Editing a nanobody against cytochrome c: candidates and their predicted effects

Near the end of this target lies a histidine, the last residue of the Cys-Lys-Asp-Cys-His stretch, the kind of motif through which c-type cytochromes hold their heme. The target is cytochrome c from Gammaproteobacteria, and the binder is a nanobody.

Target sequence: MKRQTALSCAAVLFAVTAVAHGAGEPTPAERAVGYRQSVFHVIAGNFGPMAGMVKGEIPFDAKAFALRAERVAFLSTLPLEGFIPDSRVGKTDAKQEIWDNMDDFKAKMESFQTEAGKLAEAAKTASAIDALKPQFGKVGQACKDCHDKYKED
Starting nanobody: QVQLVESGGGSVQAGGSLRLSCAASGVTRSIFERGWFRQAPGKQREFVAAILLWGGFTYYADSVKGRFTITRDNAKNTMYLQMDSLKPEDTAVYYCNASTFSKGGEIEDYWGQGTQVTVSS

Backbone model:
């Protein structure tokens, strides 16, 4: 019976689930990787159900959508601080191009933050999914634009 | 352009199992979600299961929760649907699906040709 996988607190994620720690305490670069990956994971966990509602895969729930959009908007402000210099280490899908083109990467992260904020605002008053689809699409495009350039396949 | 090819369909007795596969080719790096839908004779196509490739989160239709499992193998660009405890009402043509965001932010869906699953009582 699955579904009992650790849905628990983020604190469990600091447990020694990182397989790269055979040499003791994580380095600052390793901690930065863990930090940004954890934030992206929580972002994805909220984005997924919103995508499900937009696509008609699950029923639209206006309160749930609004809550998740608000979470994504807030969480979107966090990953950038985890991209410190020389932090492409261990298991990561981040491309070196991020650090070679940091101004562009920051601009793409800021675009994501802006579109996620607009979605959270629109979701406060929406009663039907059709009102949210255009702005959800802009958030999705912001995710895609960054991934296409900066994320390993 | 994304091309999807299903396999693994067939006939099985109620209570049995089948595993469907969906291989993707073409511009697959743009896919953000993959899924399965099904269409029984005389019915509308209905959602079965999906996996968000950004993070690996899964969703299921209520009618299949606990019996079906969607998984992926990124190295092979292949998605699977493990179907256990099959019932006659699971009889349908199963279609795999991939979703991308277009340049305008619209969701674009790609579909396979379908594979028949038949569950005998």
């Amino acid at each position: 019976m699955k579904r009992q996988t650790a849905l628990s607190c983020a604190a469990v994620l600091f447990a020694v689930t990182a397989v790269a720690h055979g040499a003791g305490e994580p380095t600052p670069a390793e901690r930065a990787v863990g930090y940004r990956q954890s934030v992206f994971h929580v972002i994805a966990g909220n984005f997924g159900p919103m995508a499900g509602m937009v696509k008609g895969e699950i029923p639209f729930d206006a309160k749930a959508f609004a809550l998740r959009a608000e979470r994504v908007a807030f969480l979107s402000t966090l990953p950038l601080e985890g991209f410190i210099p020389d932090s492409r280490v261990g298991k990561t899908d981040a491309k070196q191009e991020i650090w070679d083109n940091m101004d562009d990467f920051k601009a793409k992260m800021e675009s994501f933050q802006t579109e996620a904020g607009k979605l959270a605002e629109a979701a406060k008053t929406a009663s039907a999914i059709d009102a949210l689809k255009p702005q959800f699409g802009k958030v999705g495009q912001a995710c895609k634009d960054c991934h296409d350039k900066y994320k390993e396949d | 352009q994304v091309q999807l090819v299903e396999s693994g369909g067939g006939s099985v007795q109620a209570g049995g199992s089948l595993r469907l596969s969906c291989a993707a080719s073409g511009v697959t790096r743009s896919i953000f979600e993959r899924g399965w839908f099904r269409q029984a004779p005389g019915k509308q196509r209905e959602f079965v299961a999906a996996i968000l490739l950004w993070g690996g989160f899964t969703y299921y239709a209520d009618s299949v929760k606990g019996r079906f499992t969607i998984t992926r193998d990124n190295a092979k660009n292949t998605m699977y649907l493990q179907m256990d405890s099959l019932k006659p009402e699971d009889t349908a043509v199963y279609y795999c699906n991939a979703s991308t965001f277009s340049k305008g932010g619209e969701i674009e869906d790609y579909w396979g040709q379908g594979t028949q699953v038949t569950v005998s009582s």

Both chains are numbered sequentially as shown. In the starting model, the binder's Trp54 (CDR2) packs on target residues Phe47, Cys143 and His147, and also hydrogen-bonds to His147. Phe101 (CDR3) packs on Phe47, Phe136 and Gly140. Glu33 (CDR1) pairs with Lys55 but sits close to Glu57, a like charge. Each candidate edits the template, the best design so far. All structures and binding effects here are computed, not measured, however plausible they look.

1. What happens when R29K in CDR1, F57L in CDR2 and F101E in CDR3 are combined? The trio is predicted to destabilize the complex strongly, so the template stays. Phe57 had packed on the target's His41, Ala44 and Gly45, and Phe101 on its Phe47, Phe136 and Gly140; Arg29 only grazed Asp153. The candidate yields no reliable pose, so its new contacts cannot be read. A charged Glu101 probably suits that greasy patch poorly, but the edits are not separated.

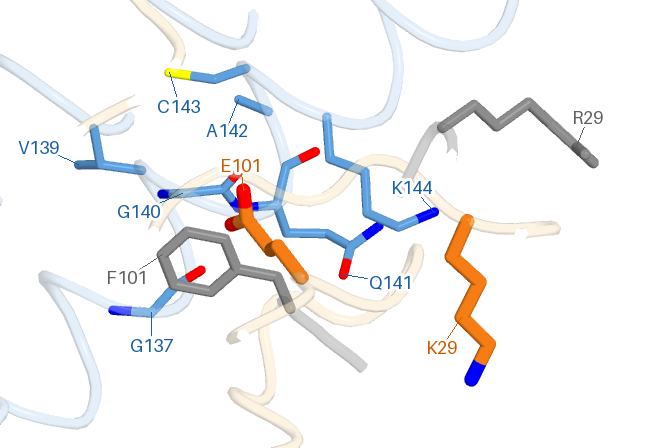
R29K and F101E laid onto the earlier pose, old side chains gray, new ones orange, and target residues including Gly140, Lys144 and Cys143 blue. In every panel, a dashed line is a polar contact in that particular model; a bond that most other predictions lack is treated as absent in the text.

2. Can CDR2 take W54Q/G55S while CDR3 takes S99W? The modelled interface deteriorates, and the template is kept. Trp54 loses its packing on Phe47 and Cys143; Gln54 still touches His147 and hydrogen-bonds to Lys151. Ser55 packs on His41, while Trp99 trades a hydrogen bond to Lys55 for packing on Lys55 and Ala51. Glu33 also loses its salt bridge with Lys55. The smaller, polar Gln54 likely covers less of the aromatic surface, though the blame may be shared.

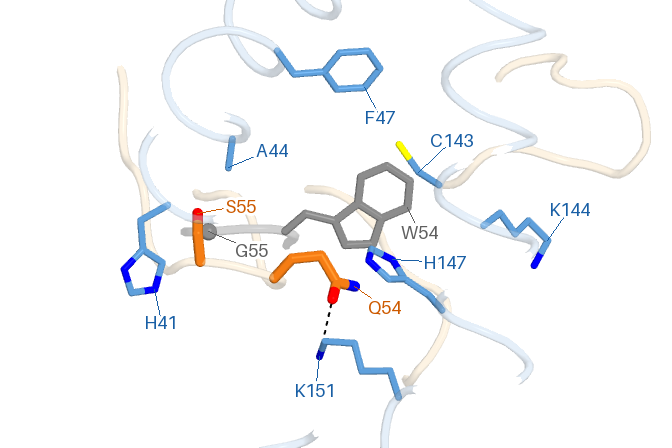
W54Q and G55S beside target residues His41, Phe47, His147 and Lys151.

3. Does one extra carbon matter in D109E, late in CDR3? This edit is predicted to be tolerated, with computed binding about level, and the template does not change. Asp109 only grazes Lys55, whereas Glu109 comes near Glu57, a like charge. Elsewhere, Phe57 loses its packing on Ala44 and Tyr59 its hydrogen bond to the backbone of Gly48. Keeping the same charge may be why so little changes overall.

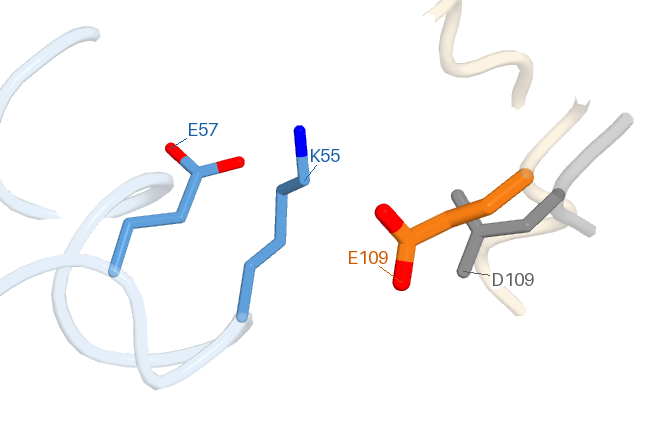
D109E beside target residues Lys55 and Glu57.

4. What does a reversed charge do in K103E, also in CDR3? Computed binding holds roughly steady, and the template remains as it was. Lys103 barely meets Gln141; Glu103 makes a hydrogen bond to Gln141 through its own backbone, while Leu52 loses its packing on Ala44. As the new bond does not involve the side chain, the charge itself may count for little here.

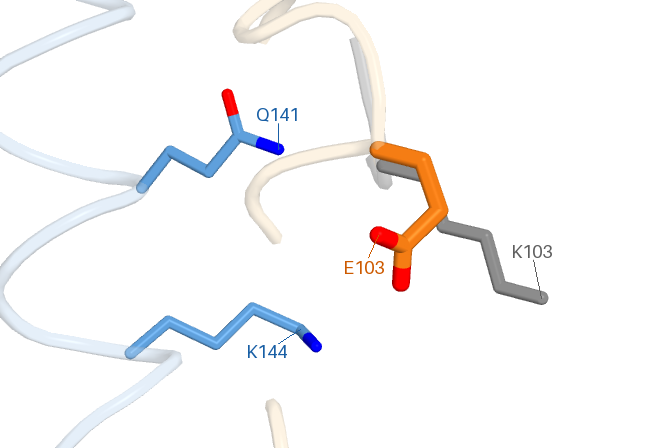
K103E beside target residues Gln141 and Lys144.

5. How do A50T/L52V in CDR2 fare alongside G105Q in CDR3? Computed binding goes down, and the template is retained. Thr50 now packs on Glu57 and Gln105 on Gly137 and Lys138, yet Val52 keeps only Gly48 where Leu52 had also covered Ala44 and Phe47. The shorter Val may give up useful nonpolar contact, but this candidate cannot single it out.

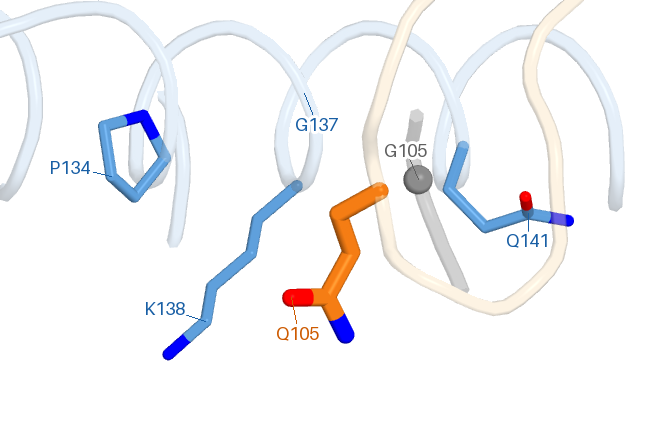
G105Q beside target residues Pro134, Gly137, Lys138 and Gln141.

6. Is the side chain of Ile107, in CDR3, needed at all, or will I107G do? The edit is predicted to be severely damaging, so the template stands. Ile107 packs on Lys55, presumably along its aliphatic part; Gly107 has no lasting contact with the target. Ser30 and Ser99 pick up packing on Lys144 and Lys55, which does not make up the difference. Since this edit is alone, the predicted loss follows from it, probably through the missing nonpolar bulk.

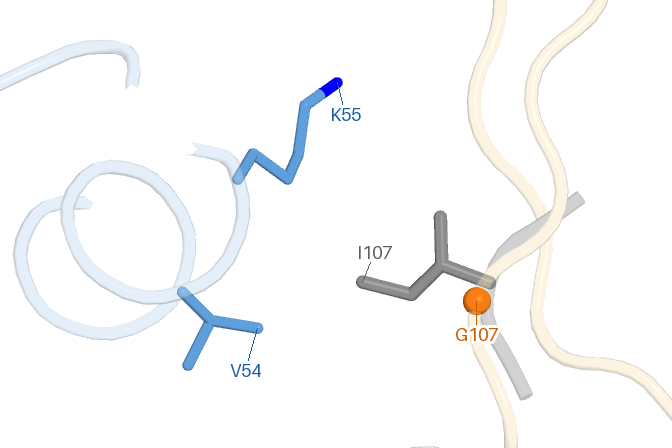
I107G beside target residues Val54 and Lys55.

7. What if F32Q in CDR1 joins S99Q/K103S in CDR3? The complex is predicted to be strongly destabilized, and the template carries on. Beforehand, Ser99 hydrogen-bonds to Lys55, while Phe32 and Lys103 merely brush Ala51 and Gln141. With no dependable pose for the candidate, the contacts do not explain the drop or assign it to one edit.

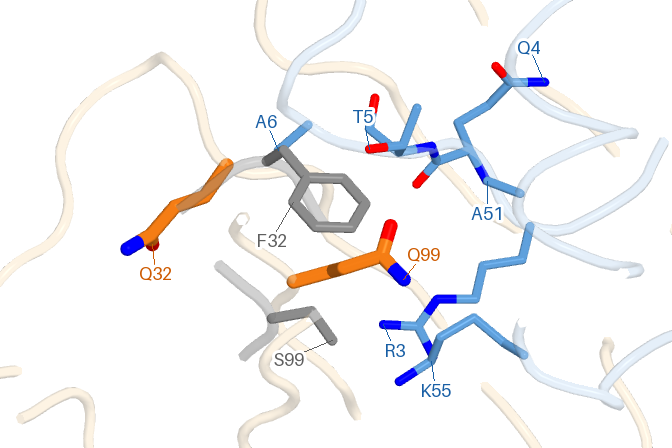
F32Q and S99Q, with target residues Arg3 to Ala6, Ala51 and Lys55 drawn.

8. Can Phe101 shrink, in F32Y/F101A/S102G? The modelled interface deteriorates sharply, leaving the template in place. Phe101 had packed on Phe47, Phe136 and Gly140, while Phe32 and Ser102 were at the margins, near Ala51 and Gln141. The new pose is too uncertain to interpret. Loss of the aromatic ring at 101 is a plausible cause, but not an isolated one.

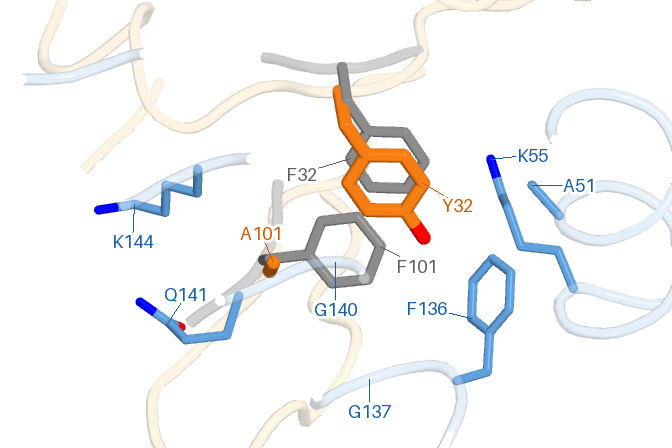
F32Y and F101A beside target residues Ala51, Phe136, Gly140 and Lys144.

9. What does S30G do in CDR1? This edit is predicted to be advantageous, and it enters the template. The contacts offer no explanation: position 30 grazes Lys144 before and after, while Leu52 loses Phe47 and Tyr59 loses its hydrogen bond to the backbone of Gly48. The edit stands alone, so the predicted gain is its own, whatever the cause.

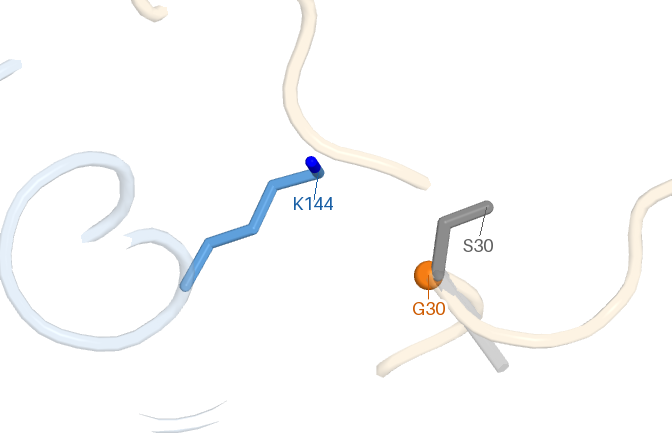
S30G beside target residue Lys144.

10. Can charges be rearranged with R29S/E33Q in CDR1 and L52R in CDR2? The trio is predicted to stabilize the complex, and all three edits are carried forward. Arg29 gives up a salt bridge with Asp153 and a hydrogen bond to the backbone of Asp148, but also leaves the like-charged Lys95. Gln33 swaps a salt bridge with Lys55 for packing on it, and hydrogen-bonds to Glu57. Arg52 forms a salt bridge with Glu57 and a hydrogen bond to the backbone of Gly48. Replacing repulsion at Glu57 with attraction probably helps, though the edits share the credit.

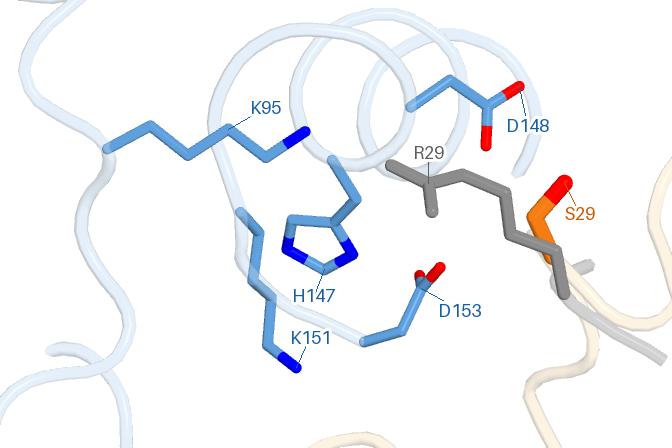
R29S beside target residues Lys95, Asp148 and Asp153.

11. Do two prolines fit in CDR1, as G30P/F32P, with S102R in CDR3? The modelled interface improves again, and this candidate becomes the template. Pro30 packs on Asp153 and makes a backbone hydrogen bond to Lys144. Pro32 shifts from grazing Ala51 and Lys55 to grazing Lys144, and Arg102 still only brushes Gln141. Ser29 gains hydrogen bonds to Lys144 and Asp148, and Asn97 gains one to Lys55, while Gln33 loses its bond to Glu57. Proline's rigidity may help to hold the loop, but no single edit can claim the gain.

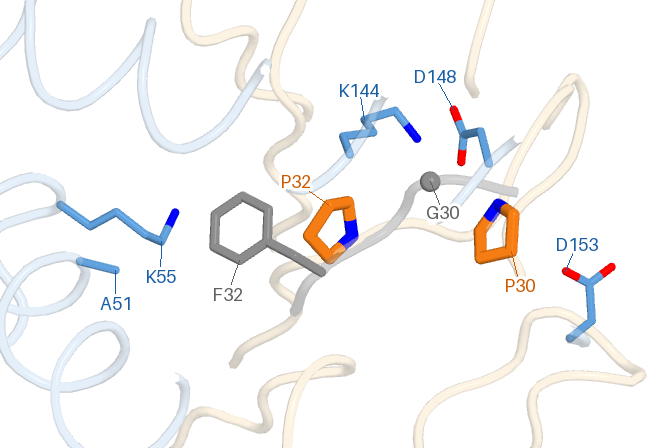
G30P and F32P beside target residues Lys55, Lys144, Asp148 and Asp153.

12. Would larger side chains help, in S29Y/F57W/S99T? Computed binding goes down, and the template is unchanged. Tyr29 packs on Lys144 but loses Ser29's hydrogen bonds to Lys144 and Asp148, and Pro30 loses its own to Lys144. Trp57 keeps the packing of Phe57 and adds a hydrogen bond to the backbone of His41; Thr99 matches Ser99's contacts with Lys55. The bulkier Tyr29 may disturb CDR1, though this remains unproven.

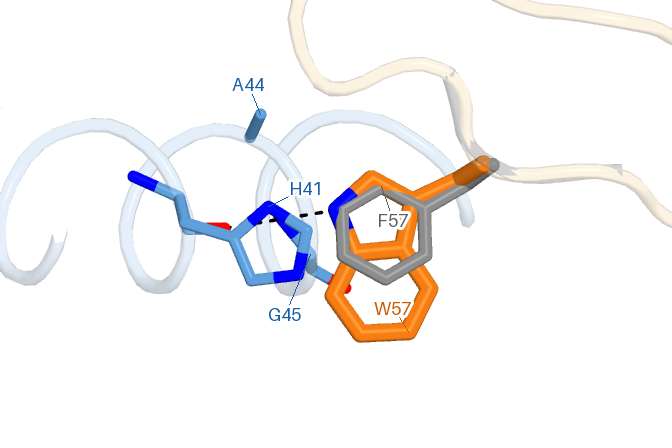
F57W beside target residues His41, Ala44 and Gly45.

13. How much rests on Arg52, tested by R52T? This edit is predicted to be severely damaging, and the template keeps its arginine. Arg52 has a salt bridge with Glu57 and a hydrogen bond to the backbone of Gly48; Thr52 merely grazes Ala44 and Gly48. Contacts from Ser29, Pro30 and Gln33 disappear too. Thr is shorter and uncharged, so it cannot replace the salt bridge, a likely reason for the loss.

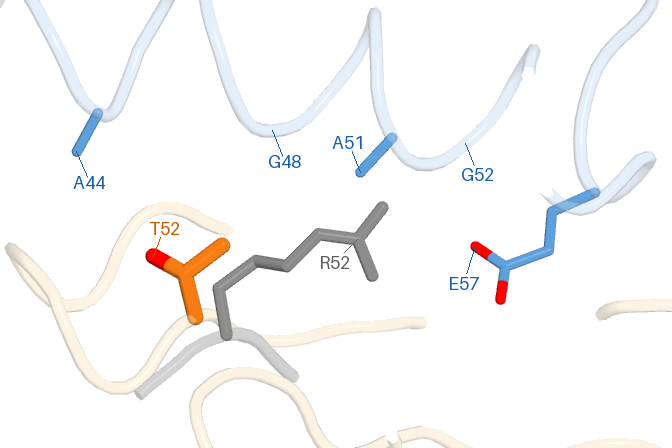
R52T beside target residues Ala44, Gly48 and Glu57.

14. Will acids suit this lysine-rich edge, in P30E/W54F/G55E? The candidate is predicted to destabilize the complex strongly, and the template persists. Glu30 gains a salt bridge with Lys151 but loses Pro30's contacts with Lys144 and Asp153. Phe54 still packs on His147, yet drops the hydrogen bond to it and the packing on Phe47, Cys143 and Lys144. Glu55 packs on His41. The smaller ring at 54 probably costs contact, but the other edits may matter as much.

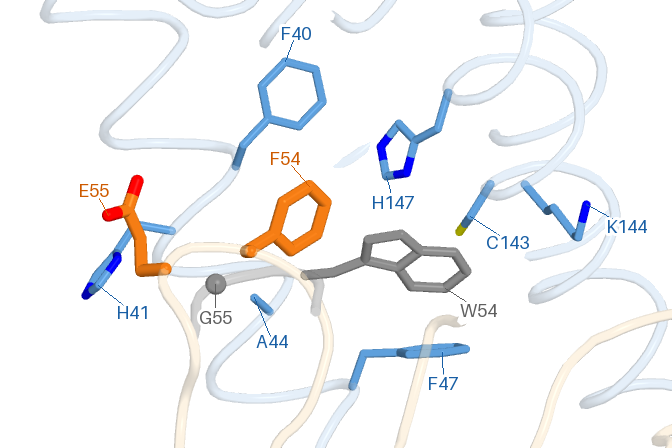
W54F and G55E beside target residues His41, Phe47, Cys143 and His147.

15. What follows from R52S/G55W in CDR2 with I107S in CDR3? The modelled interface deteriorates severely, so nothing is carried forward. Arg52 had bonded to Glu57 and the backbone of Gly48, Ile107 had packed on Gly137, and Gly55 had grazed His41 and Ala44. No trustworthy pose shows what replaces them. Losing the charge at 52 is one likely contributor among three edits.

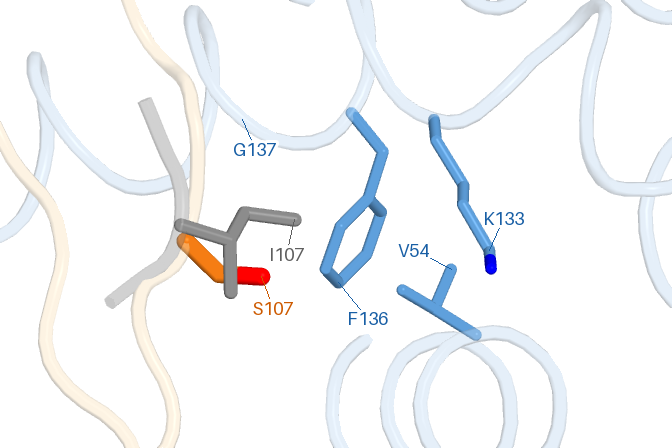
I107S laid onto the earlier pose, beside target residues Val54, Lys133, Phe136 and Gly137.

16. Can P32E, Y59S and S99W, one edit in each CDR, work together? They are predicted to be highly damaging, and the template stands. Glu32 grazes Lys144 much as Pro32 did. Ser59 loses Tyr59's packing on Gly48 and Pro49, and Trp99 swaps a hydrogen bond to Lys55 for packing on Ala51. New hydrogen bonds from Gln33 to Glu57 and Thr100 to Lys144 do not rescue it. The small Ser59 probably leaves surface uncovered, but its share is unknown.

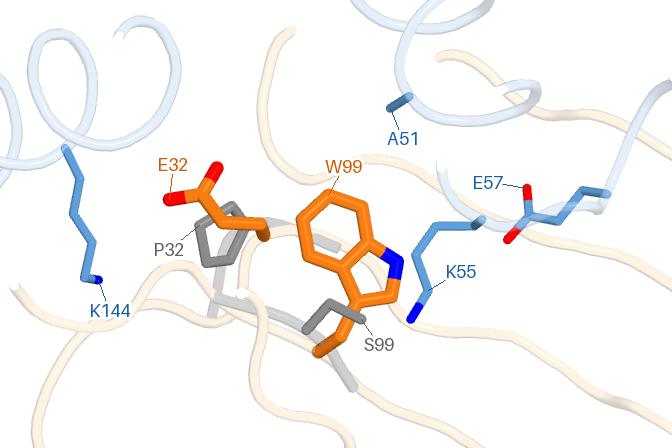
P32E and S99W beside target residues Ala51, Lys55 and Lys144.

The best design overall is candidate 11, which carries R29S/S30P/F32P/E33Q/L52R/S102R relative to the start. Its computed binding is far stronger than the starting design's, and its modelled interface is confident.

Final nanobody: QVQLVESGGGSVQAGGSLRLSCAASGVTSPIPQRGWFRQAPGKQREFVAAIRLWGGFTYYADSVKGRFTITRDNAKNTMYLQMDSLKPEDTAVYYCNASTFRKGGEIEDYWGQGTQVTVSS

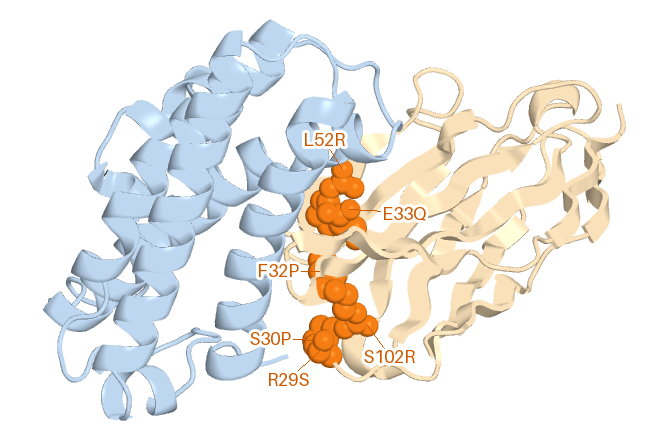
The whole final complex, target pale blue and binder pale orange, with side chains that differ from the start as orange spheres.

What does this target want from a binder? The predictions favor a long, positive side chain at position 52, where arginine meets Glu57 and Gly48; threonine alone is predicted to be very costly there. They also favor a nonpolar side chain at 107, since glycine alone fares badly. Large aromatics at 54 and 101 cover the surface around Phe47, Phe136 and His147, and every replacement tried at either site belongs to a losing candidate, always with other edits. Phe57 and Tyr59 deserve similar, equally provisional, caution.

Near Lys55, a small polar Ser99 serves well; glutamine, threonine and tryptophan there appear only in weaker combinations. In CDR1, glycine at 30 is predicted to beat serine, and proline at 30 and 32, Ser29 and Gln33 all arrive in improved combinations, so their separate worth is unknown. Positions 103 and 109 look forgiving of the single edits tried. Best avoided, on these predictions, are an acid facing Glu57, lost bulk at 107, and the assumption that extra acids near the lysines will help: Glu103 alone changes little, and Glu30 and Glu32 occur only in losing candidates.